Mutating an antibody Fv against a clan AA aspartic protease

The target is a clan AA aspartic protease from Planctomycetota, or possibly one domain of it: MNGNVDDSNRALLEVGVRAKFRDDSASVIAWVDTAFDGHFVFSSKLIRDLELETLVETEAVLADGTKVTLETFVAYLDWFGELIPVQVVANEGKFPLLGTALLEKCKLTVDYVSKTVVVDSVG

The starting binder has a heavy chain (HC) and a light chain (LC), each numbered sequentially: VH: EVQLVESGAEVKKPGSSVKVSCKASGYRFKYGVIHWVRQAPGQGLEWMGGIMLFIGLTYYAQKFQGRVTITADESTSTAYMELSSLRSEDTAVYYCARFRLINDTPKAVWGQGTTVTVSS VL: QSALTQPASVSGSLGQSVTISCTGTSSDFGDDFNISWYQQHPGKAPNLMIYESTRASGVSNRFSGSKSGNTASLTISGLQAEDEADYYCSSDNNGLKYVFGGGTKLTVL

Backbone model:
């Protein structure tokens, strides 16, 4: 799987996402965030546009120690040829994030000179 | 390929519980949904419930709500189904199953089935 | 008891076609629901044949599925002896919750 580093030095991947098994996938450009241990963070607008279904509320702790309740959603991701269910956390953030839970058993290579991103499935 | 291997046959007394295991071989265990389906002798298929492995979210058929508990252990790639307050009508073959969509081609993987016999 | 209705049995001669029906309610056949067909030979686990109108991996093009209103149909053309089995339809809510039909025994004459 190949992506690029943009002019703001974000490591970007284009992924196919759908709400239901029989839907066509929509293209989502996600920023690889190795500090995020989940699957995805999407804006509320993107979640509504994709028509994602609510899963459960999740408790999170912010950097200042404050506890908040976050809504989570189910999506289906085209990942190395297989459609897999993933969790999406809603955040009023602007850019979709892709976390390390999806990178398990993968090799992530980000080259800031050539502006390339490569994710290889190793198993 | 992903394979599902279930635990061995069990003989149980009424009022007891049974816990059937379903071990997945394959690197993508936690990205799937594992379903439990039973079949009493000479009867049809009956869906009991399922678990979305990544977040542990469970779904149960109304008939089994309160008697069935479905769990998973990521470290061993194993799902479990526990059925409590067993009755003779619970005598059945218990299957675990996973539905997959690979390059838009549907595929299902089934365990070999676990025979549970409930008798006095 | 099953929420999906199938005939208890159907039969056909070698080389002919048969159709097995599966009827539910709008709560089983709505836009969020997928209809599948499974084949089961005696003593074996079920095998996925059809997901909506798409054949599962390795399934012969003699098997086809369709859906209209609250009724789904499995059609088997060019009947062969090995097609003699039990057939189940199922309805699922986006791969999460399932219900099965009561099953249909196909006899090949």
């Amino acid at each position: 799987m190949n992506g690029n580093v943009d002019d703001s030095n974000r490591a970007l991947l284009e992924v196919g996402v759908r709400a239901k098994f029989r839907d066509d996938s929509a293209s989502v450009i996600a920023w690889v965030d190795t500090a995020f241990d989940g699957h995805f963070v999407f804006s509320s607008k993107l979640i509504r546009d994709l028509e994602l279904e609510t899963l459960v509320e999740t408790e999170a702790v912010l950097a200042d120690g404050t506890k908040v309740t976050l809504e989570t959603f189910v999506a289906y991701l085209d990942w190395f040829g297989e459609l897999i269910p993933v969790q999406v956390v809603a955040n009023e953030g602007k850019f979709p994030l892709l976390g390390t839970a999806l990178l398990e058993k993968c090799k992530l290579t980000v080259d800031y000179v050539s502006k390339t991103v490569v994710v290889d499935s190793v198993g | 390929e992903v394979q599902l291997v279930e635990s061995g046959a069990e003989v149980k007394k009424p009022g007891s519980s049974v816990k059937v295991s379903c071990k997945a071989s394959g690197y993508r265990f936690k990205y799937g949904v594992i379903h439990w389906v039973r079949q009493a002798p000479g009867q049809g298929l009956e869906w009991m419930g399922g678990i979305m492995l990544f977040i542990g979210l469970t779904y149960y058929a109304q008939k089994f709500q309160g008697r069935v508990t479905i769990t998973a252990d990521e470290s061993t790639s194993t799902a479990y189904m526990e059925l409590s307050s067993l009755r003779s009508e619970d005598t059945a073959v218990y299957y675990c199953a996973r539905f997959r969509l690979i390059n838009d081609t549907p595929k299902a993987v089934w365990g070999q089935g676990t025979t549970v016999t409930v008798s006095s | 008891q099953s929420a999906l209705t199938q005939p208890a049995s159907v039969s056909g001669s070698l080389g002919q076609s048969v159709t097995i029906s599966c009827t539910g309610t709008s709560s089983d056949f709505g836009d969020d629901f997928n209809i599948s067909w499974y084949q089961q030979h005696p003593g074996k686990a079920p095998n996925l044949m059809i997901y909506e109108s798409t054949r599962a991996s390795g399934v012969s093009n003699r098997f086809s599925g369709s859906k209209s209103g609250n009724t789904a149909s499995l059609t088997i053309s060019g009947l062969q002896a090995e097609d003699e089995a039990d057939y189940y339809c199922s309805s699922d809510n986006n791969g999460l919750k399932y219900v099965f039909g009561g099953g249909t025994k196909l006899t090949v004459l």

All structures and binding effects here are computed, not measured.

Q: HC Arg28 forms a salt bridge with target Glu82 and a hydrogen bond to the backbone of target Trp79. Would the binder bind better or worse after mutating HC Arg28 to Thr?

A: Neither, the prediction is similar, so the start remains the running best. Thr makes no steady contact, and HC Asp104 loses its salt bridge with target Arg18. These links seem to add little net benefit.

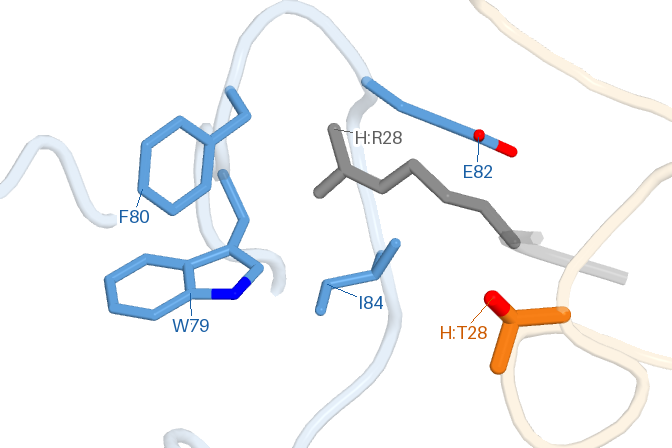
HC Arg28 (gray) to Thr (orange), with target Trp79, Phe80, Glu82 and Ile84 in blue. In every panel, a dashed line is a polar contact in that particular model; the discussion ignores those that don't recur across predictions.

Q: HC Tyr27 rests against target Lys105 and Gly123. Suppose HC Tyr27 to Phe were present. Would this become a poorer binder?

A: No, it is modelled as about as good, and Tyr stays. Without its hydroxyl the ring has no lasting hold on the target, which suggests those contacts are dispensable.

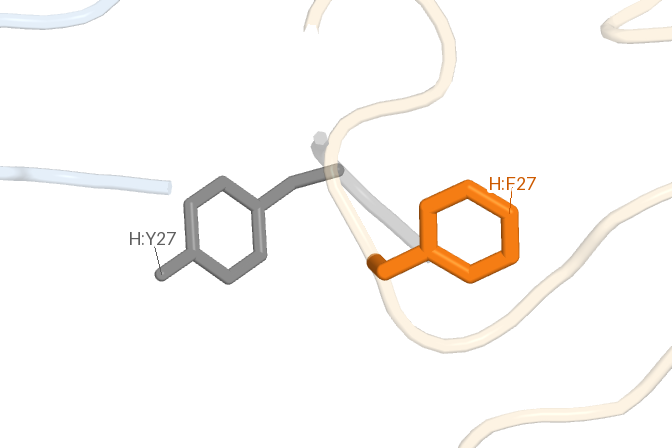
HC Tyr27 to Phe, with the old binder overlaid on the new pose.

Q: HC Tyr31 touches target Ile84 and hydrogen-bonds to the backbone of target Ala101. Does HC Tyr31 to Trp affect binding?

A: It seems to: predicted binding improves, and this candidate becomes the running best. Trp gives up the hydrogen bond but reaches target Trp79 as well as Ile84. Its larger ring probably covers this hydrophobic patch more fully.

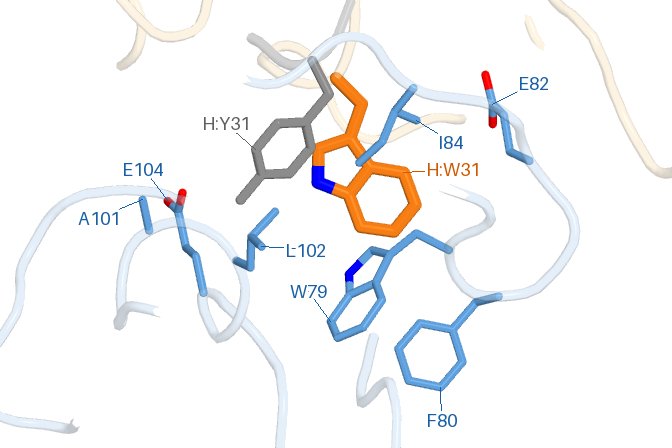
HC Tyr31 to Trp, with target Trp79, Phe80, Ile84 and Ala101.

Q: LC Asn94 lies against target Lys20 and Tyr76, hydrogen-bonding to the target's Ala19 backbone and, through its own backbone, to Tyr76. Will LC Asn94 to Asp let the binder engage more strongly?

A: No, about as strongly in the prediction, so Asn stays. Asp loses the Ala19 bond, keeps the other contacts and touches target Phe21. Being polar and nearly the same shape, it likely fits the same space.

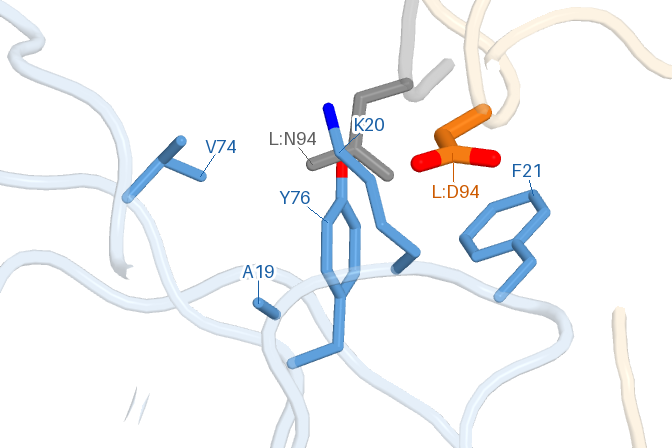
LC Asn94 to Asp, with target Ala19, Lys20, Phe21 and Tyr76.

Q: HC Ile102 leans on target Glu82. Would the HC Ile102 to Tyr candidate outcompete the running best?

A: Plausibly not; they are computed to be evenly matched, and Ile stays. Tyr touches target Gly81 as well as Glu82, but extra bulk here apparently buys little.

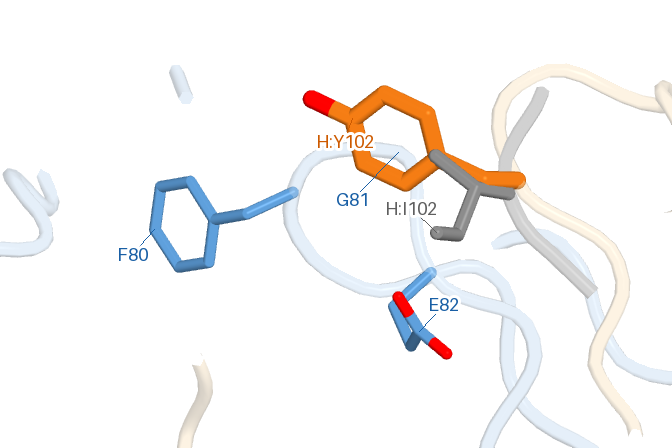
HC Ile102 to Tyr, beside target Phe80, Gly81 and Glu82.

Q: LC Asn94 contacts target Ala19, Lys20 and Tyr76. Is it true that LC Asn94 to Val would leave binding unaffected?

A: No, binding is predicted to drop, and Asn stays. Val keeps the Lys20 and Tyr76 contacts but loses the hydrogen bond to Ala19. Asp loses that bond without penalty, so Val's branched, nonpolar side chain is the likelier problem.

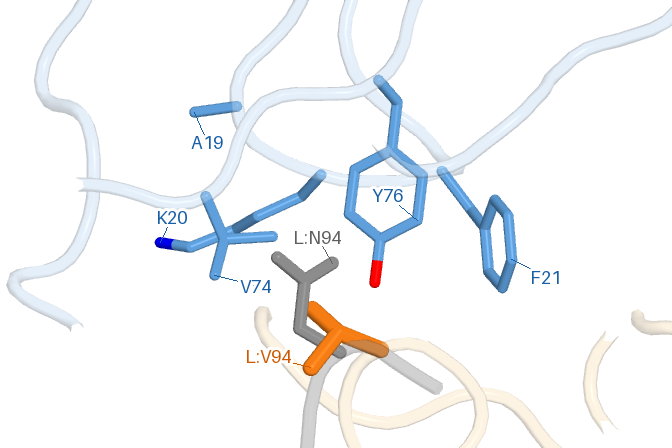
LC Asn94 to Val, with target Ala19, Lys20, Phe21 and Tyr76.

Q: LC Phe33 only grazes target Arg22. Would the binder bind better or worse after LC Phe33 to Asp?

A: Neither, binding is expected to be similar, so Phe stays. Although an acid could in principle pair with arginine, this Asp finds no steady partner on the target.

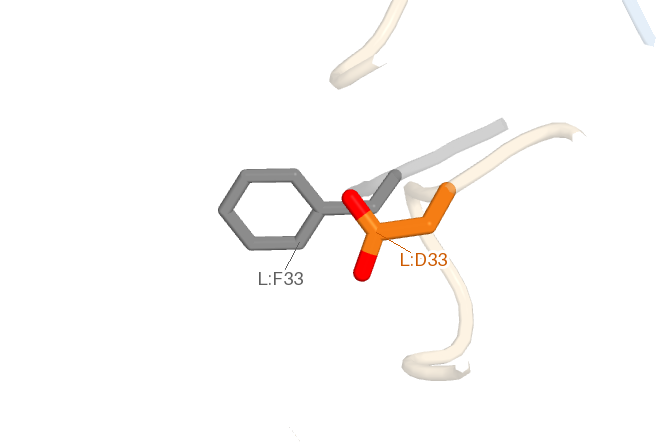
LC Phe33 to Asp, with no target residue near enough to draw.

Q: LC Asp32 forms a salt bridge with target Lys20 but sits near the like charge of target Glu53. Suppose LC Asp32 to Asn were present. Would this become a poorer binder?

A: No, it is predicted to be about as good, and Asp stays. Asn hydrogen-bonds to both residues and lies against Lys20. Relief from repulsion may offset the lost salt bridge.

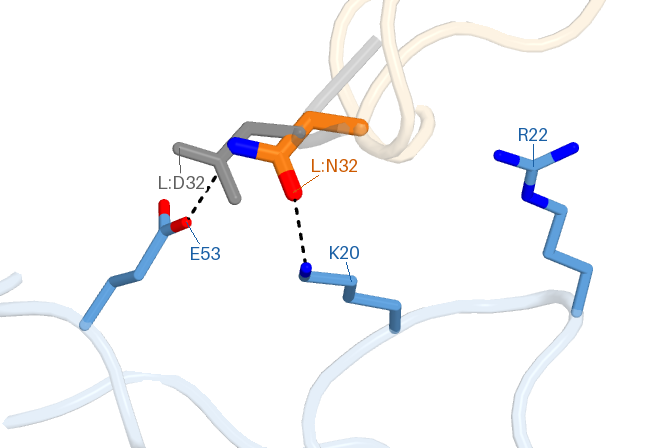
LC Asp32 to Asn, with target Lys20, Arg22 and Glu53.

Q: LC Leu96 has no lasting contact with the target. Does LC Leu96 to Arg affect binding?

A: It seems to: modelled binding improves, and the mutation joins HC Trp31 in the running best. Arg forms a salt bridge with target Glu53. The gain probably comes from a long, positive side chain reaching an acid that Leu cannot pair with.

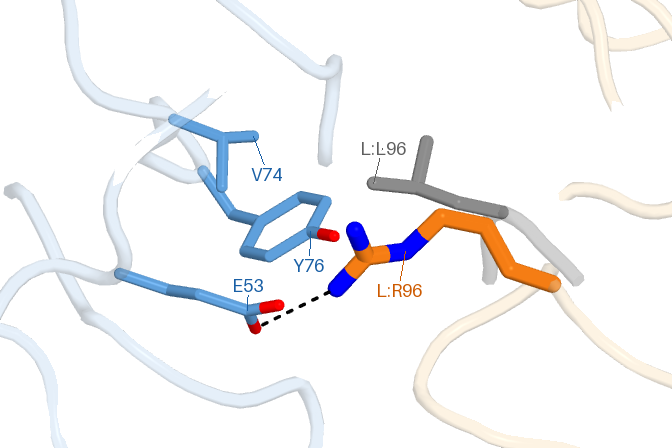
LC Leu96 to Arg, with target Glu53, Val74 and Tyr76.

Q: HC Trp31 sits against target Trp79 and Ile84. Will HC Trp31 to Leu let the binder engage more strongly?

A: No, less strongly by prediction, so Trp stays. Leu loses Trp79 and only brushes Ile84. With Tyr also behind Trp, the patch seems to reward a broad ring, and hydrophobicity alone appears insufficient.

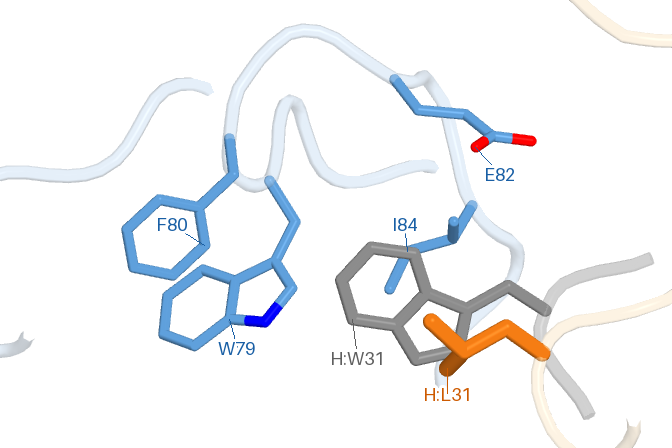
HC Trp31 to Leu, with target Trp79, Phe80, Glu82 and Ile84.

Q: In the running best, the backbone of LC Phe33 hydrogen-bonds to target Arg22. Would the LC Phe33 to Lys candidate outcompete it?

A: Plausibly not; the models look evenly matched, and Phe stays. Lys keeps the same bond, presumably because a backbone contact depends little on the side chain.

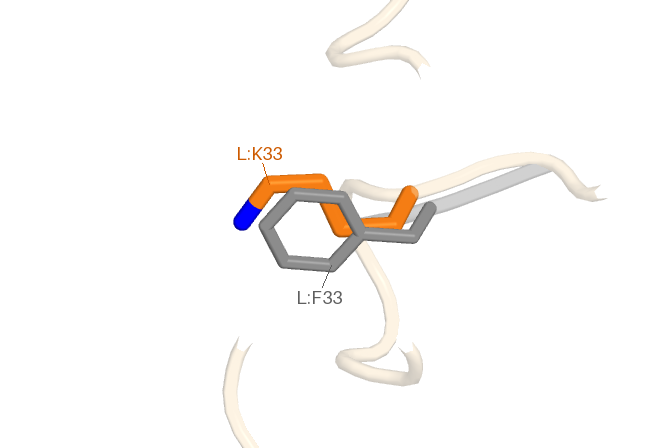
LC Phe33 to Lys, with no target residue within drawing range.

Q: LC Arg96 pairs with target Glu53. Is it true that LC Arg96 to His would leave binding unaffected?

A: No, computed binding drops, and Arg stays. His, shorter and mostly uncharged at neutral pH, hardly reaches Glu53. Both His and Leu lack the salt bridge, which supports it as the source of Arg's advantage.

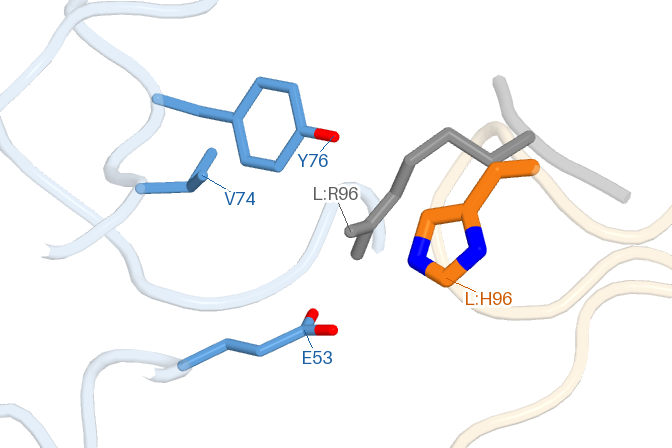
LC Arg96 to His, with target Glu53, Val74 and Tyr76.

Q: HC Ile55 nestles against target Leu55, Pro85, Val86 and Gln87. Would the binder bind better or worse after HC Ile55 to Asn?

A: Better, according to the prediction, and this candidate becomes the running best. Asn only skims target Leu55 and Gln87. Elsewhere, HC Arg28 gains contact with target Lys105 and Gly123, HC Met52 trades target Pro85 for Leu55, and HC Phe54 loses some packing. The binder may settle differently, but the contacts do not clearly explain the gain.

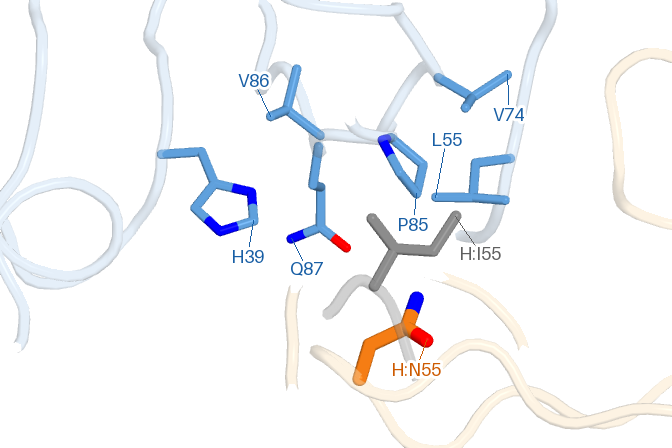
HC Ile55 to Asn, with target Leu55, Pro85, Val86 and Gln87.

Q: LC Phe33 still bonds to target Arg22 through its backbone. Suppose LC Phe33 to Ser were present. Would this become a poorer binder?

A: No, it is expected to be about as good, and Phe stays. Ser keeps the backbone bond. Aromatic, acidic, basic and small polar residues all fare alike here, so the side chain probably contributes little.

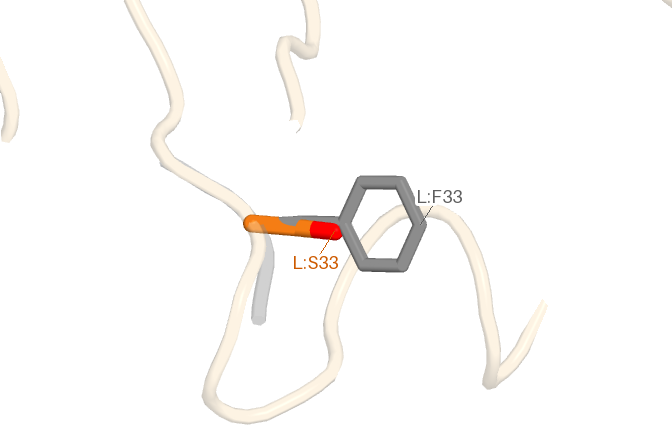
LC Phe33 to Ser, with no target residue close enough to show.

Q: LC Asn94 now fits against target Lys20, Phe21 and Tyr76, hydrogen-bonding to the Phe21 backbone and, through its own backbone, to Tyr76. Does LC Asn94 to Tyr affect binding?

A: It seems to: predicted binding weakens greatly, and Asn stays. Tyr touches target Phe21, Tyr76 and Pro85 but loses Lys20 and both hydrogen bonds. The ring is probably too large for a site that suits Asn and Asp.

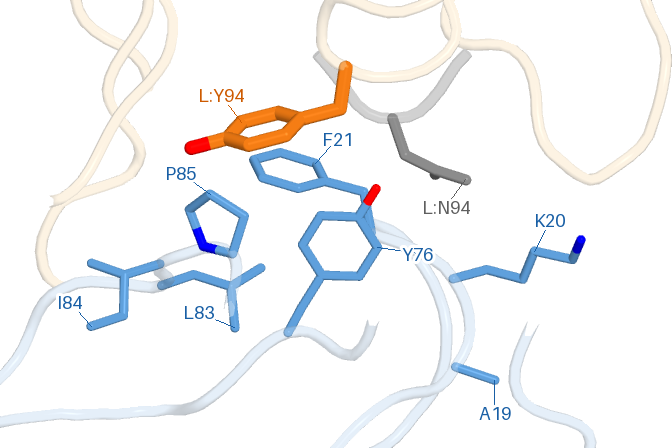
LC Asn94 to Tyr, with target Lys20, Phe21, Tyr76 and Pro85.

The overall best carries HC Tyr31 to Trp, HC Ile55 to Asn and LC Leu96 to Arg. It is predicted to bind far better than the start, with a confidently modelled interface.

Its sequence is: VH: EVQLVESGAEVKKPGSSVKVSCKASGYRFKWGVIHWVRQAPGQGLEWMGGIMLFNGLTYYAQKFQGRVTITADESTSTAYMELSSLRSEDTAVYYCARFRLINDTPKAVWGQGTTVTVSS VL: QSALTQPASVSGSLGQSVTISCTGTSSDFGDDFNISWYQQHPGKAPNLMIYESTRASGVSNRFSGSKSGNTASLTISGLQAEDEADYYCSSDNNGRKYVFGGGTKLTVL

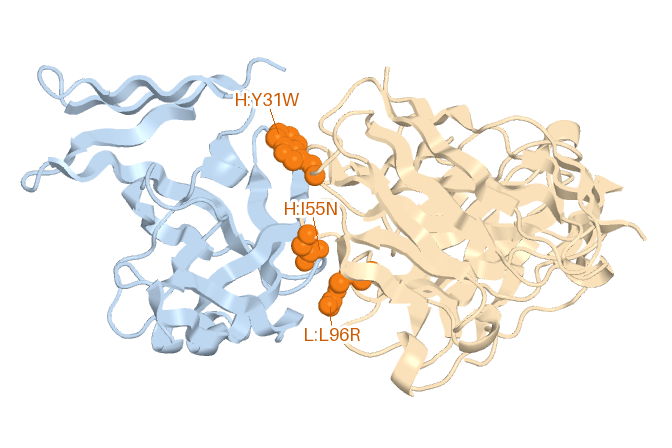
The final complex, with the target pale blue, the binder pale orange and the side chains that differ from the start as orange spheres.

Against this target, the predictions favor a broad aromatic residue, Trp, at HC position 31 to cover target Trp79, Phe80 and Ile84, and a long positive one, Arg, at LC position 96 to pair with target Glu53. They favor small, polar Asn or Asp at LC position 94, beside target Lys20, Phe21 and Tyr76. At HC position 55 they prefer Asn to Ile, for unclear reasons.

The modelled interface also includes HC Phe54 against the target's Pro85 to Gln87 strand, backbone bonds from HC Leu101 and HC Asn103 to target Leu83 and Gly81, and a salt bridge from HC Arg100 to target Glu82, though no candidate tests these positions.

The mutations tried at HC positions 27, 28 and 102 and LC positions 32 and 33 make little predicted difference. The choices the predictions disfavor are smaller side chains at HC position 31, residues that cannot form the salt bridge at LC position 96, and branched nonpolar Val or, above all, bulky Tyr at LC position 94.